Q: The target is a bacterial polymerase beta nucleotidyltransferase domain-containing protein, and the binder is a nanobody. Here are the sequences.

Target: MELNLTHISPLPTSVIEFIESLAKNINVNRIIVFGSRANSDYNKYSDLDLAIDAPSITKIEWLQIKEYAYYDVRTVIQISLIHYNINPLRLQNQILTTGKIIYVK

Starting nanobody: QVQLQESGGGLVQAGGSLRLSCTTSGLTPSTFAMSWFRQAPGEEREFVGAIRLFFDKTDYADSVKGRFTISRDNAKNTFYLQMNSLKTEDTAVYYCAASSGVRVRRPSDGQYWGQGTQVTVSS

Where do they meet?

A: On a largely helical surface. The nanobody's CDR2 lies against a mostly hydrophobic patch around the target's Leu22 and Ile65, while CDR1 and CDR3 meet the target's Gln64 and Tyr68. Numbering is sequential along each chain, not by an antibody scheme. All structures and binding effects here are computed, not measured.

Q: What do S30T and F54W do together? In CDR1, Ser30 makes a backbone hydrogen bond to the target's Gln64. In CDR2, Phe54 makes one to the target's Asn25 and rests against Asn25, Ile57 and Ile65.

A: The variant is predicted to bind more weakly than the start, which stays the incumbent, or running best. Both bonds persist, Thr30 reaches the target's Ile60, and Trp54 adds the target's Leu22 and Val28. The extra contacts leave the decline unexplained.

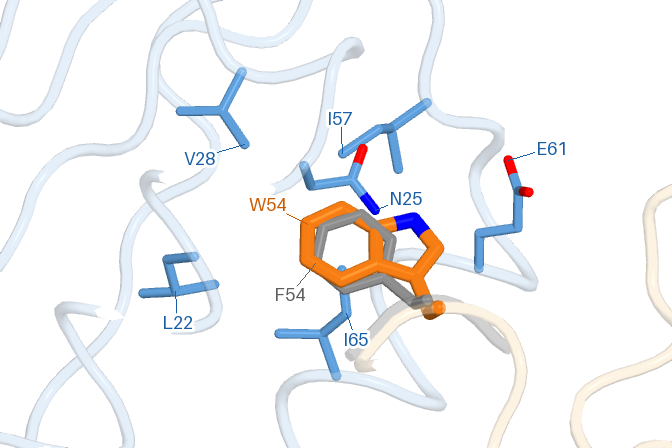
F54W beside the target's Leu22, Asn25, Val28, Ile57 and Ile65, with the old side chain gray, the new one orange and target residues blue. Here and below, any dashes link polar atoms that lie close in one sampled model; the discussion ignores those that don't recur across predictions.

Q: What about S30E with T31I? Ser30 has its bond to the target's Gln64, while neighboring Thr31 has no consistent contact.

A: Predicted affinity is about unchanged, and the incumbent stays. Glu30 keeps the backbone bond, which needs no particular side chain, and Ile31 finds no lasting partner.

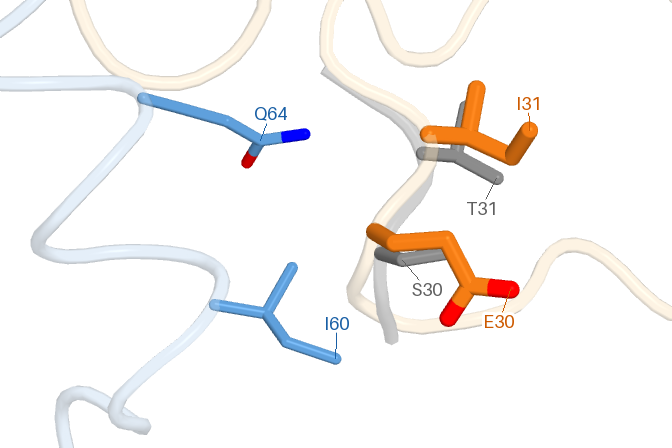
S30E and T31I near the target's Ile60 and Gln64.

Q: And S30K alone, at that same link to the target's Gln64?

A: It scores below the incumbent. Lys30 retains the bond and leans on the target's Ile60. Placing a charged side chain beside a hydrophobic one may cost more than it returns.

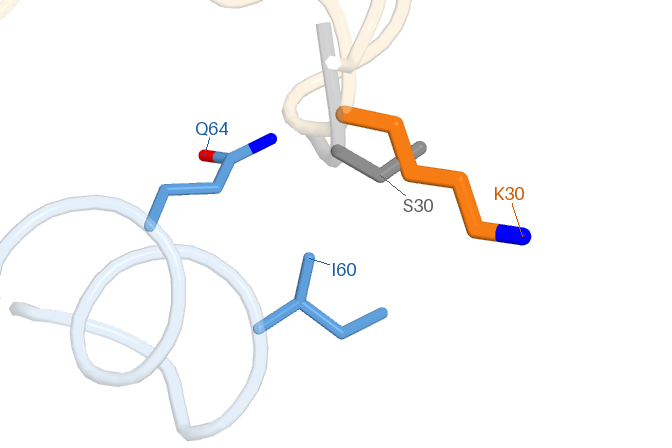
S30K with the target's Ile60 and Gln64.

Q: How do F55I and S100G fare? CDR2's Phe55 nestles among the target's Phe18, Ser21, Leu22, Ile65 and Tyr68, and CDR3's Ser100 bonds to the target's Gln64 through its backbone.

A: They are expected to reduce affinity sharply, and no reliable complex emerges. Isoleucine may fill the ring's space poorly, or glycine may loosen CDR3.

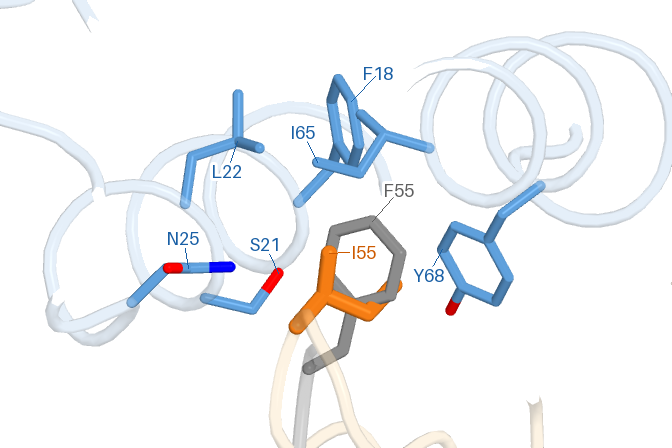
F55I among the target's Phe18, Ser21, Leu22, Ile65 and Tyr68.

Q: CDR1's Pro29 only grazes the target's Glu61. What does P29R do?

A: This replacement is predicted to strengthen binding, and the variant becomes the incumbent. Arg29 lies along the target's Glu61, forms a salt bridge with it and hydrogen-bonds to the backbone of the target's Ser56. A long, positive side chain probably satisfies polar partners that proline cannot.

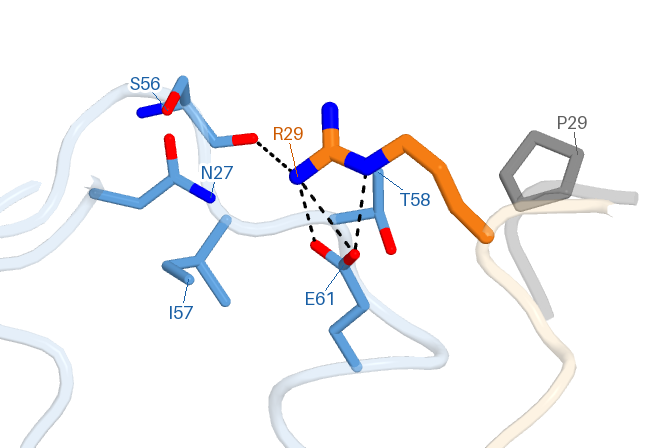
P29R near the target's Ser56 and Glu61.

Q: What happens with R29K, where arginine engages the target's Ser56 and Glu61?

A: The variant is predicted to bind more weakly, so arginine stays. Lys29 keeps the Ser56 bond and the Glu61 packing but loses the salt bridge. Arginine's broad guanidinium group seems better able to serve both partners at once.

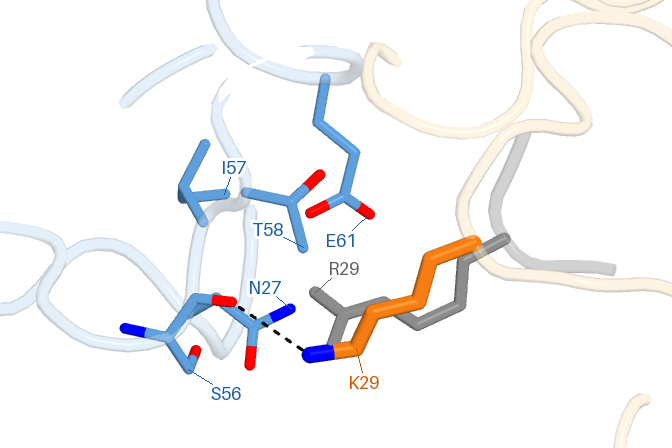
R29K near the target's Ser56 and Glu61.

Q: Consider R29Y, F32L and S100T. Arg29 holds the target's Ser56 and Glu61, CDR1's Phe32 rests on the target's Gln64 and Tyr68, and Ser100 bonds to that Gln64.

A: The combination scores far below the incumbent, and its placement is uncertain. Tyrosine cannot supply the salt bridge and leucine lacks a flat ring, but the individual effects are inseparable.

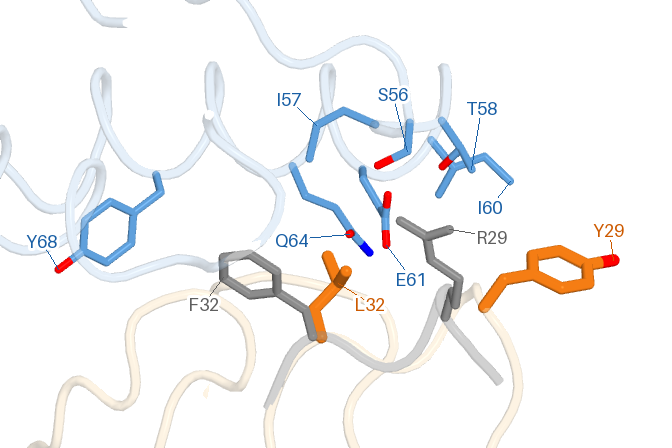
R29Y and F32L overlaid on the incumbent's pose, near the target's Ser56, Glu61, Gln64 and Tyr68.

Q: What of S30V, F55Y and R103F? Ser30 bonds to the target's Gln64, Phe55 occupies the hydrophobic patch, and CDR3's Arg103 lies against the target's Tyr71.

A: Much weaker binding is predicted, with no dependable binding geometry. Tyr55 might bury a hydroxyl without a partner, though either companion replacement could be responsible.

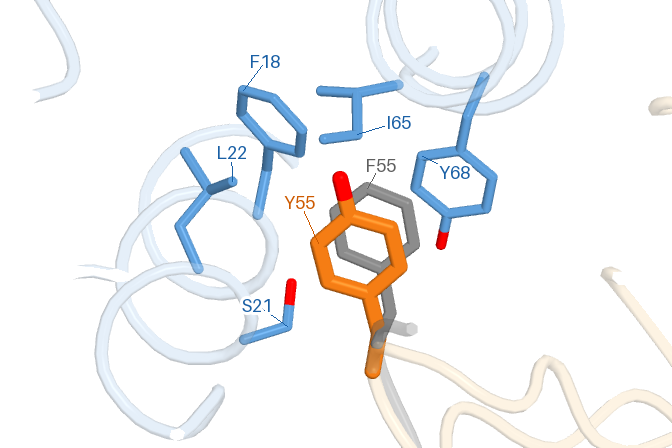
F55Y overlaid on the incumbent's pose, among the target's Phe18, Ser21, Leu22, Ile65 and Tyr68.

Q: And R52L with F55L? CDR2's Arg52 contacts the target's Tyr68 and forms a salt bridge with its Asp72, while Phe55 fills the patch.

A: The pair scores about level with the incumbent and is not adopted. Leu52 keeps Tyr68 without the salt bridge, Leu55 loses only the target's Phe18, and Ser30 now touches the target's Ile60. Neither that bridge nor an aromatic ring at 55 appears essential.

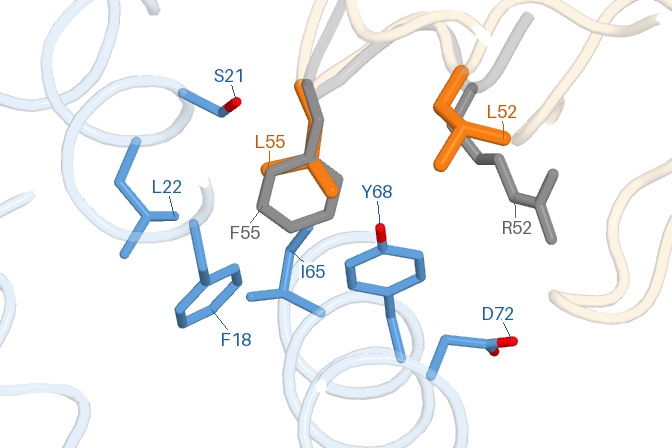
F55L and R52L with the target's Phe18, Leu22, Ile65, Tyr68 and Asp72.

Q: What follows from R29S and F54M? Arg29 grips the target's Ser56 and Glu61, and Phe54 meets the target's Asn25, Ile57 and Ile65.

A: A large loss of affinity is expected, and the complex is poorly defined. Serine is short and uncharged, so it cannot reproduce arginine's links. The pairing hides methionine's own effect.

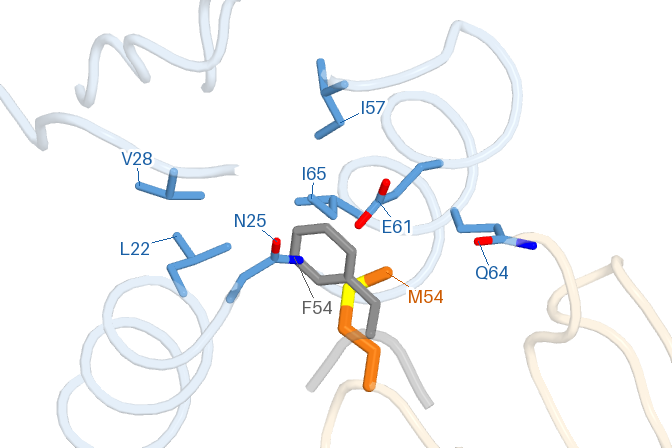
F54M with the target's Asn25, Ile57, Glu61 and Ile65.

Q: How about F32L, R52Q and F55L? All three original residues touch the target's Tyr68. Phe32 also meets the target's Gln64, Arg52 its Asp72 and Phe55 its hydrophobic patch.

A: This variant falls far below the incumbent in score, without a trustworthy pose. Leu55 is tolerated alongside Leu52, so suspicion falls on Leu32, Gln52 or the cumulative loss of packing around Tyr68.

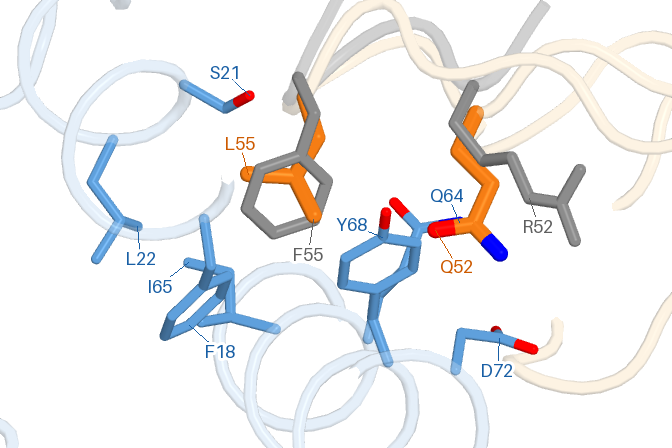
F55L and R52Q with the target's Leu22, Ile65, Tyr68 and Asp72.

Q: What do F54M and R103H give? Phe54 sits against the target's Asn25, Ile57 and Ile65, and Arg103 against the target's Tyr71.

A: The variant is predicted to bind more tightly and becomes the incumbent. Met54 packs against the target's Glu61 and Ile65, giving up Asn25 and Ile57. His103 keeps Tyr71, while Phe55 slips off the target's Leu22. Flexible methionine may fit the helix better, or histidine's ring may suit the tyrosine. The result also points to R29S as the likelier problem in the earlier methionine variant.

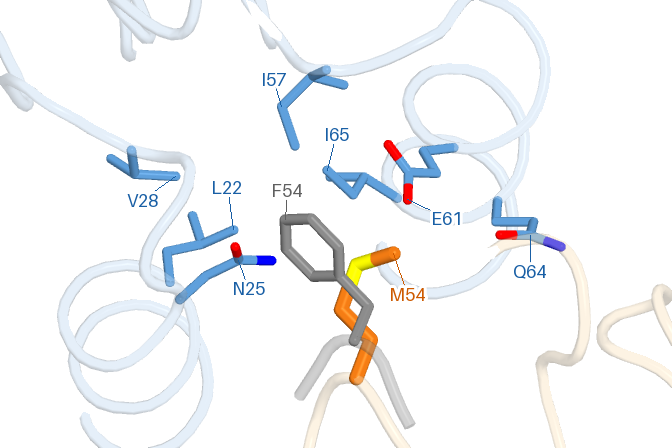
F54M with the target's Asn25, Ile57, Glu61 and Ile65.

Q: And S30K with H103L, where Ser30 bonds to the target's Gln64 and His103 touches its Tyr71?

A: They are predicted to weaken binding greatly, leaving the docking uncertain. Lys30 is already unfavorable alone, and leucine may add to the cost by removing a flat partner for Tyr71.

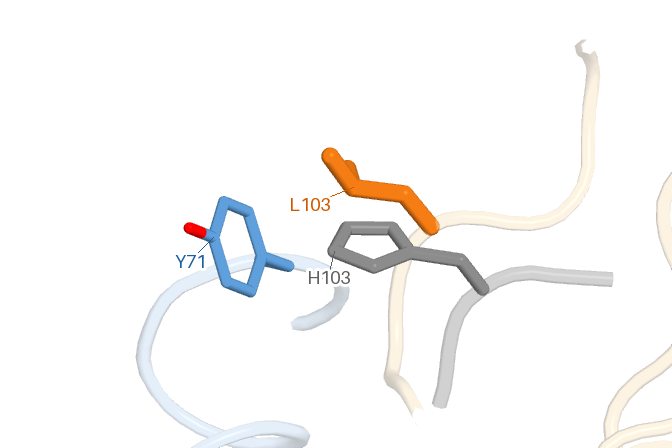
H103L beside the target's Tyr71.

Q: What about R29H and S100D? Arg29 links the target's Ser56 and Glu61, and Ser100 bonds to its Gln64.

A: The score drops far below the incumbent's, and no convincing arrangement appears. Histidine is shorter than arginine and mostly neutral, while aspartate brings negative charge toward an acidic helix. Either could matter.

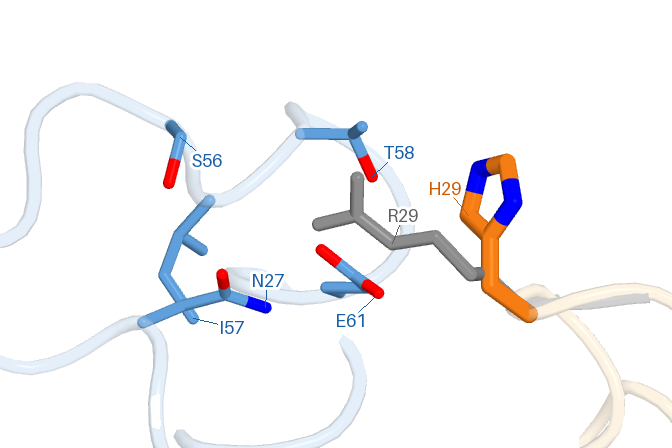
R29H overlaid on the incumbent's pose, near the target's Ser56 and Glu61.

Q: How do F55W and S100H compare? Phe55 now contacts the target's Phe18, Ser21, Ile65 and Tyr68, and Ser100 still bonds to its Gln64.

A: This pair is expected to reduce affinity severely, and the nanobody has no well-defined position. Both side chains grow, so crowding at either site is plausible.

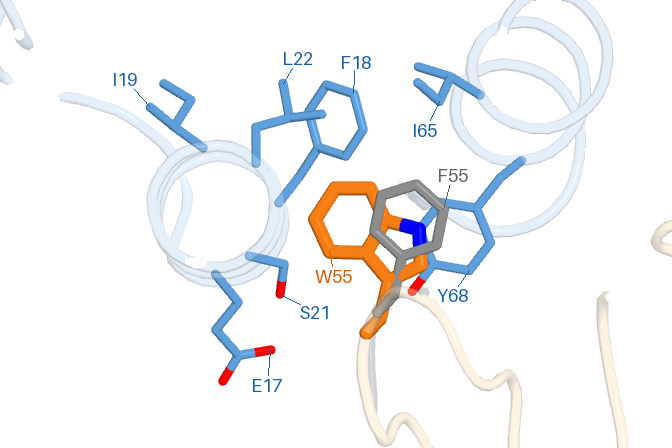
F55W overlaid on the incumbent's pose, among the target's Phe18, Ser21, Leu22, Ile65 and Tyr68.

Q: What does S100L do by itself to that backbone bond with the target's Gln64?

A: The variant is predicted to bind far more weakly. The bond disappears, and Leu100 only brushes Gln64. The larger side chain probably displaces the loop's backbone from its partner.

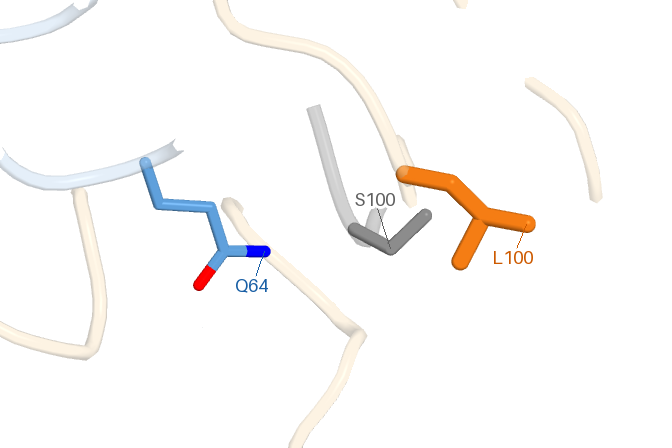
S100L beside the target's Gln64.

Q: Take S30K, R52I and S100T. Both serines bond to the target's Gln64, and Arg52 lies against its Tyr68 and Asp72, with a salt bridge to the latter. What results?

A: The variant scores below the incumbent. Lys30 and Thr100 preserve both bonds, and Lys30 touches the target's Ile60, but Ile52 has no stable contact. Phe55 trades the target's Phe18 and Ile65 for Leu22, and the nanobody's Lys57 gains a hydrogen bond to Tyr68. Given its effect alone, Lys30 is a reasonable suspect.

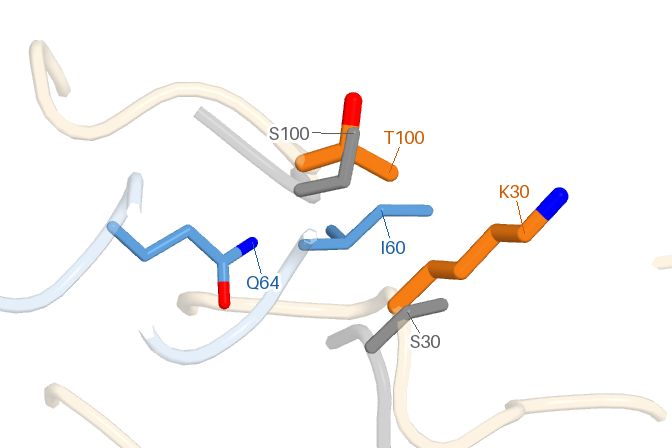
S30K and S100T near the target's Ile60 and Gln64.

Q: And R52I, S100T and G110Y? Arg52 meets the target's Tyr68 and Asp72, Ser100 bonds to its Gln64, and CDR3's Gly110 has no regular contact.

A: These are expected to enhance affinity, and all three enter the new incumbent. Ile52 packs against Tyr68, and Thr100 keeps the backbone bond. Met54 gains Gln64, Phe55 exchanges the target's Phe18 for Leu22, and the nanobody's Lys57 bonds to Tyr68. Tyr110 makes no lasting target contact, so any effect is presumably indirect. The previous variant differs in having Lys30 and Gly110, so the credit cannot go to Tyr110 alone.

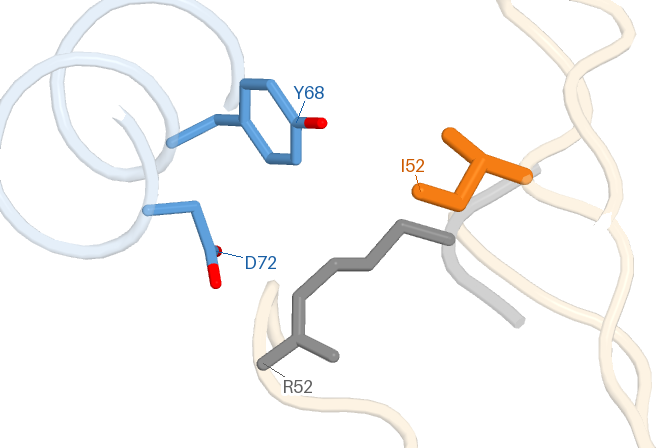
R52I with the target's Tyr68 and Asp72.

Q: What comes of S30N and H103Y, with Ser30 bonded to the target's Gln64 and His103 against its Tyr71?

A: Binding is predicted to weaken substantially, and the incumbent stands. Both interactions survive and Asn30 adds the target's Ile60, while Met54 leaves Gln64 for the target's Ile26. That shift may reflect a poorer fit, but the contacts hardly explain so large a drop.

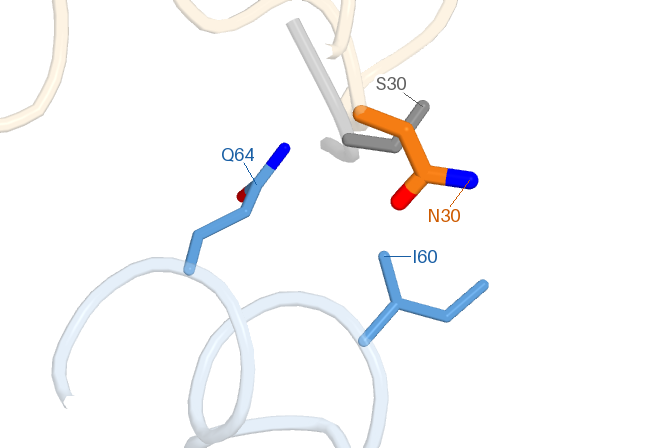
S30N near the target's Ile60 and Gln64.

Q: Which design is best overall?

A: The one carrying P29R, R52I, F54M, S100T, R103H and G110Y. It scores far above the start, and its interface is predicted with confidence.

Final nanobody: QVQLQESGGGLVQAGGSLRLSCTTSGLTRSTFAMSWFRQAPGEEREFVGAIILMFDKTDYADSVKGRFTISRDNAKNTFYLQMNSLKTEDTAVYYCAASTGVHVRRPSDYQYWGQGTQVTVSS

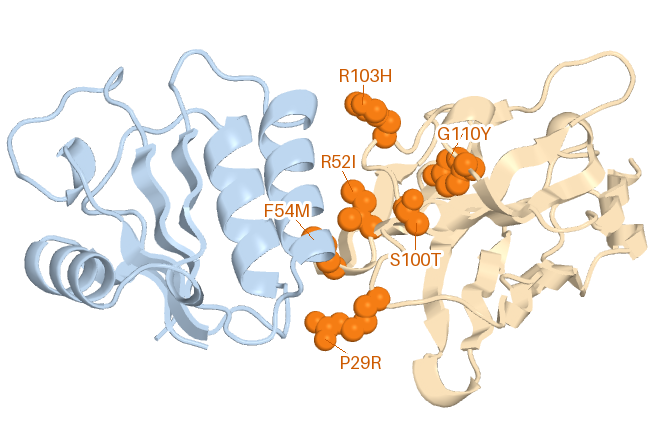
The final complex, with the target pale blue, the nanobody pale orange and side chains that differ from the start as orange spheres.

Q: What does this target want from a binder?

A: The predictions favor arginine at nanobody position 29, joining the target's Glu61 and the backbone of Ser56. Even lysine serves less well. They also favor small side chains, Ser30 and serine or threonine at 100, where the nanobody's backbone bonds to the target's Gln64.

The target's Tyr68 is surrounded by the nanobody's Phe32, Ile52, Phe55 and Val102, with a hydrogen bond from Lys57. Hydrophobic packing seems sufficient at 52, without a salt bridge to the target's Asp72. Phe55 also covers the target's Ser21 and Leu22, and leucine is tolerated there alongside Leu52. Flexible Met54 lies on the target's Glu61, Gln64 and Ile65, and in the final model its backbone bonds to the target's Asn25. His103 meets the target's Tyr71. The gains involving 52, 54, 100, 103 and 110 all come in combinations, so their separate contributions are unknown.

The clearest things to avoid are losing Arg29, placing lysine at 30 and placing leucine at 100. Leucine at 32, tryptophan at 54, larger rings at 55, and leucine, phenylalanine or tyrosine at 103 appear only in lower-scoring combinations, which makes them suspect. Touching more of the target does not by itself improve predicted binding.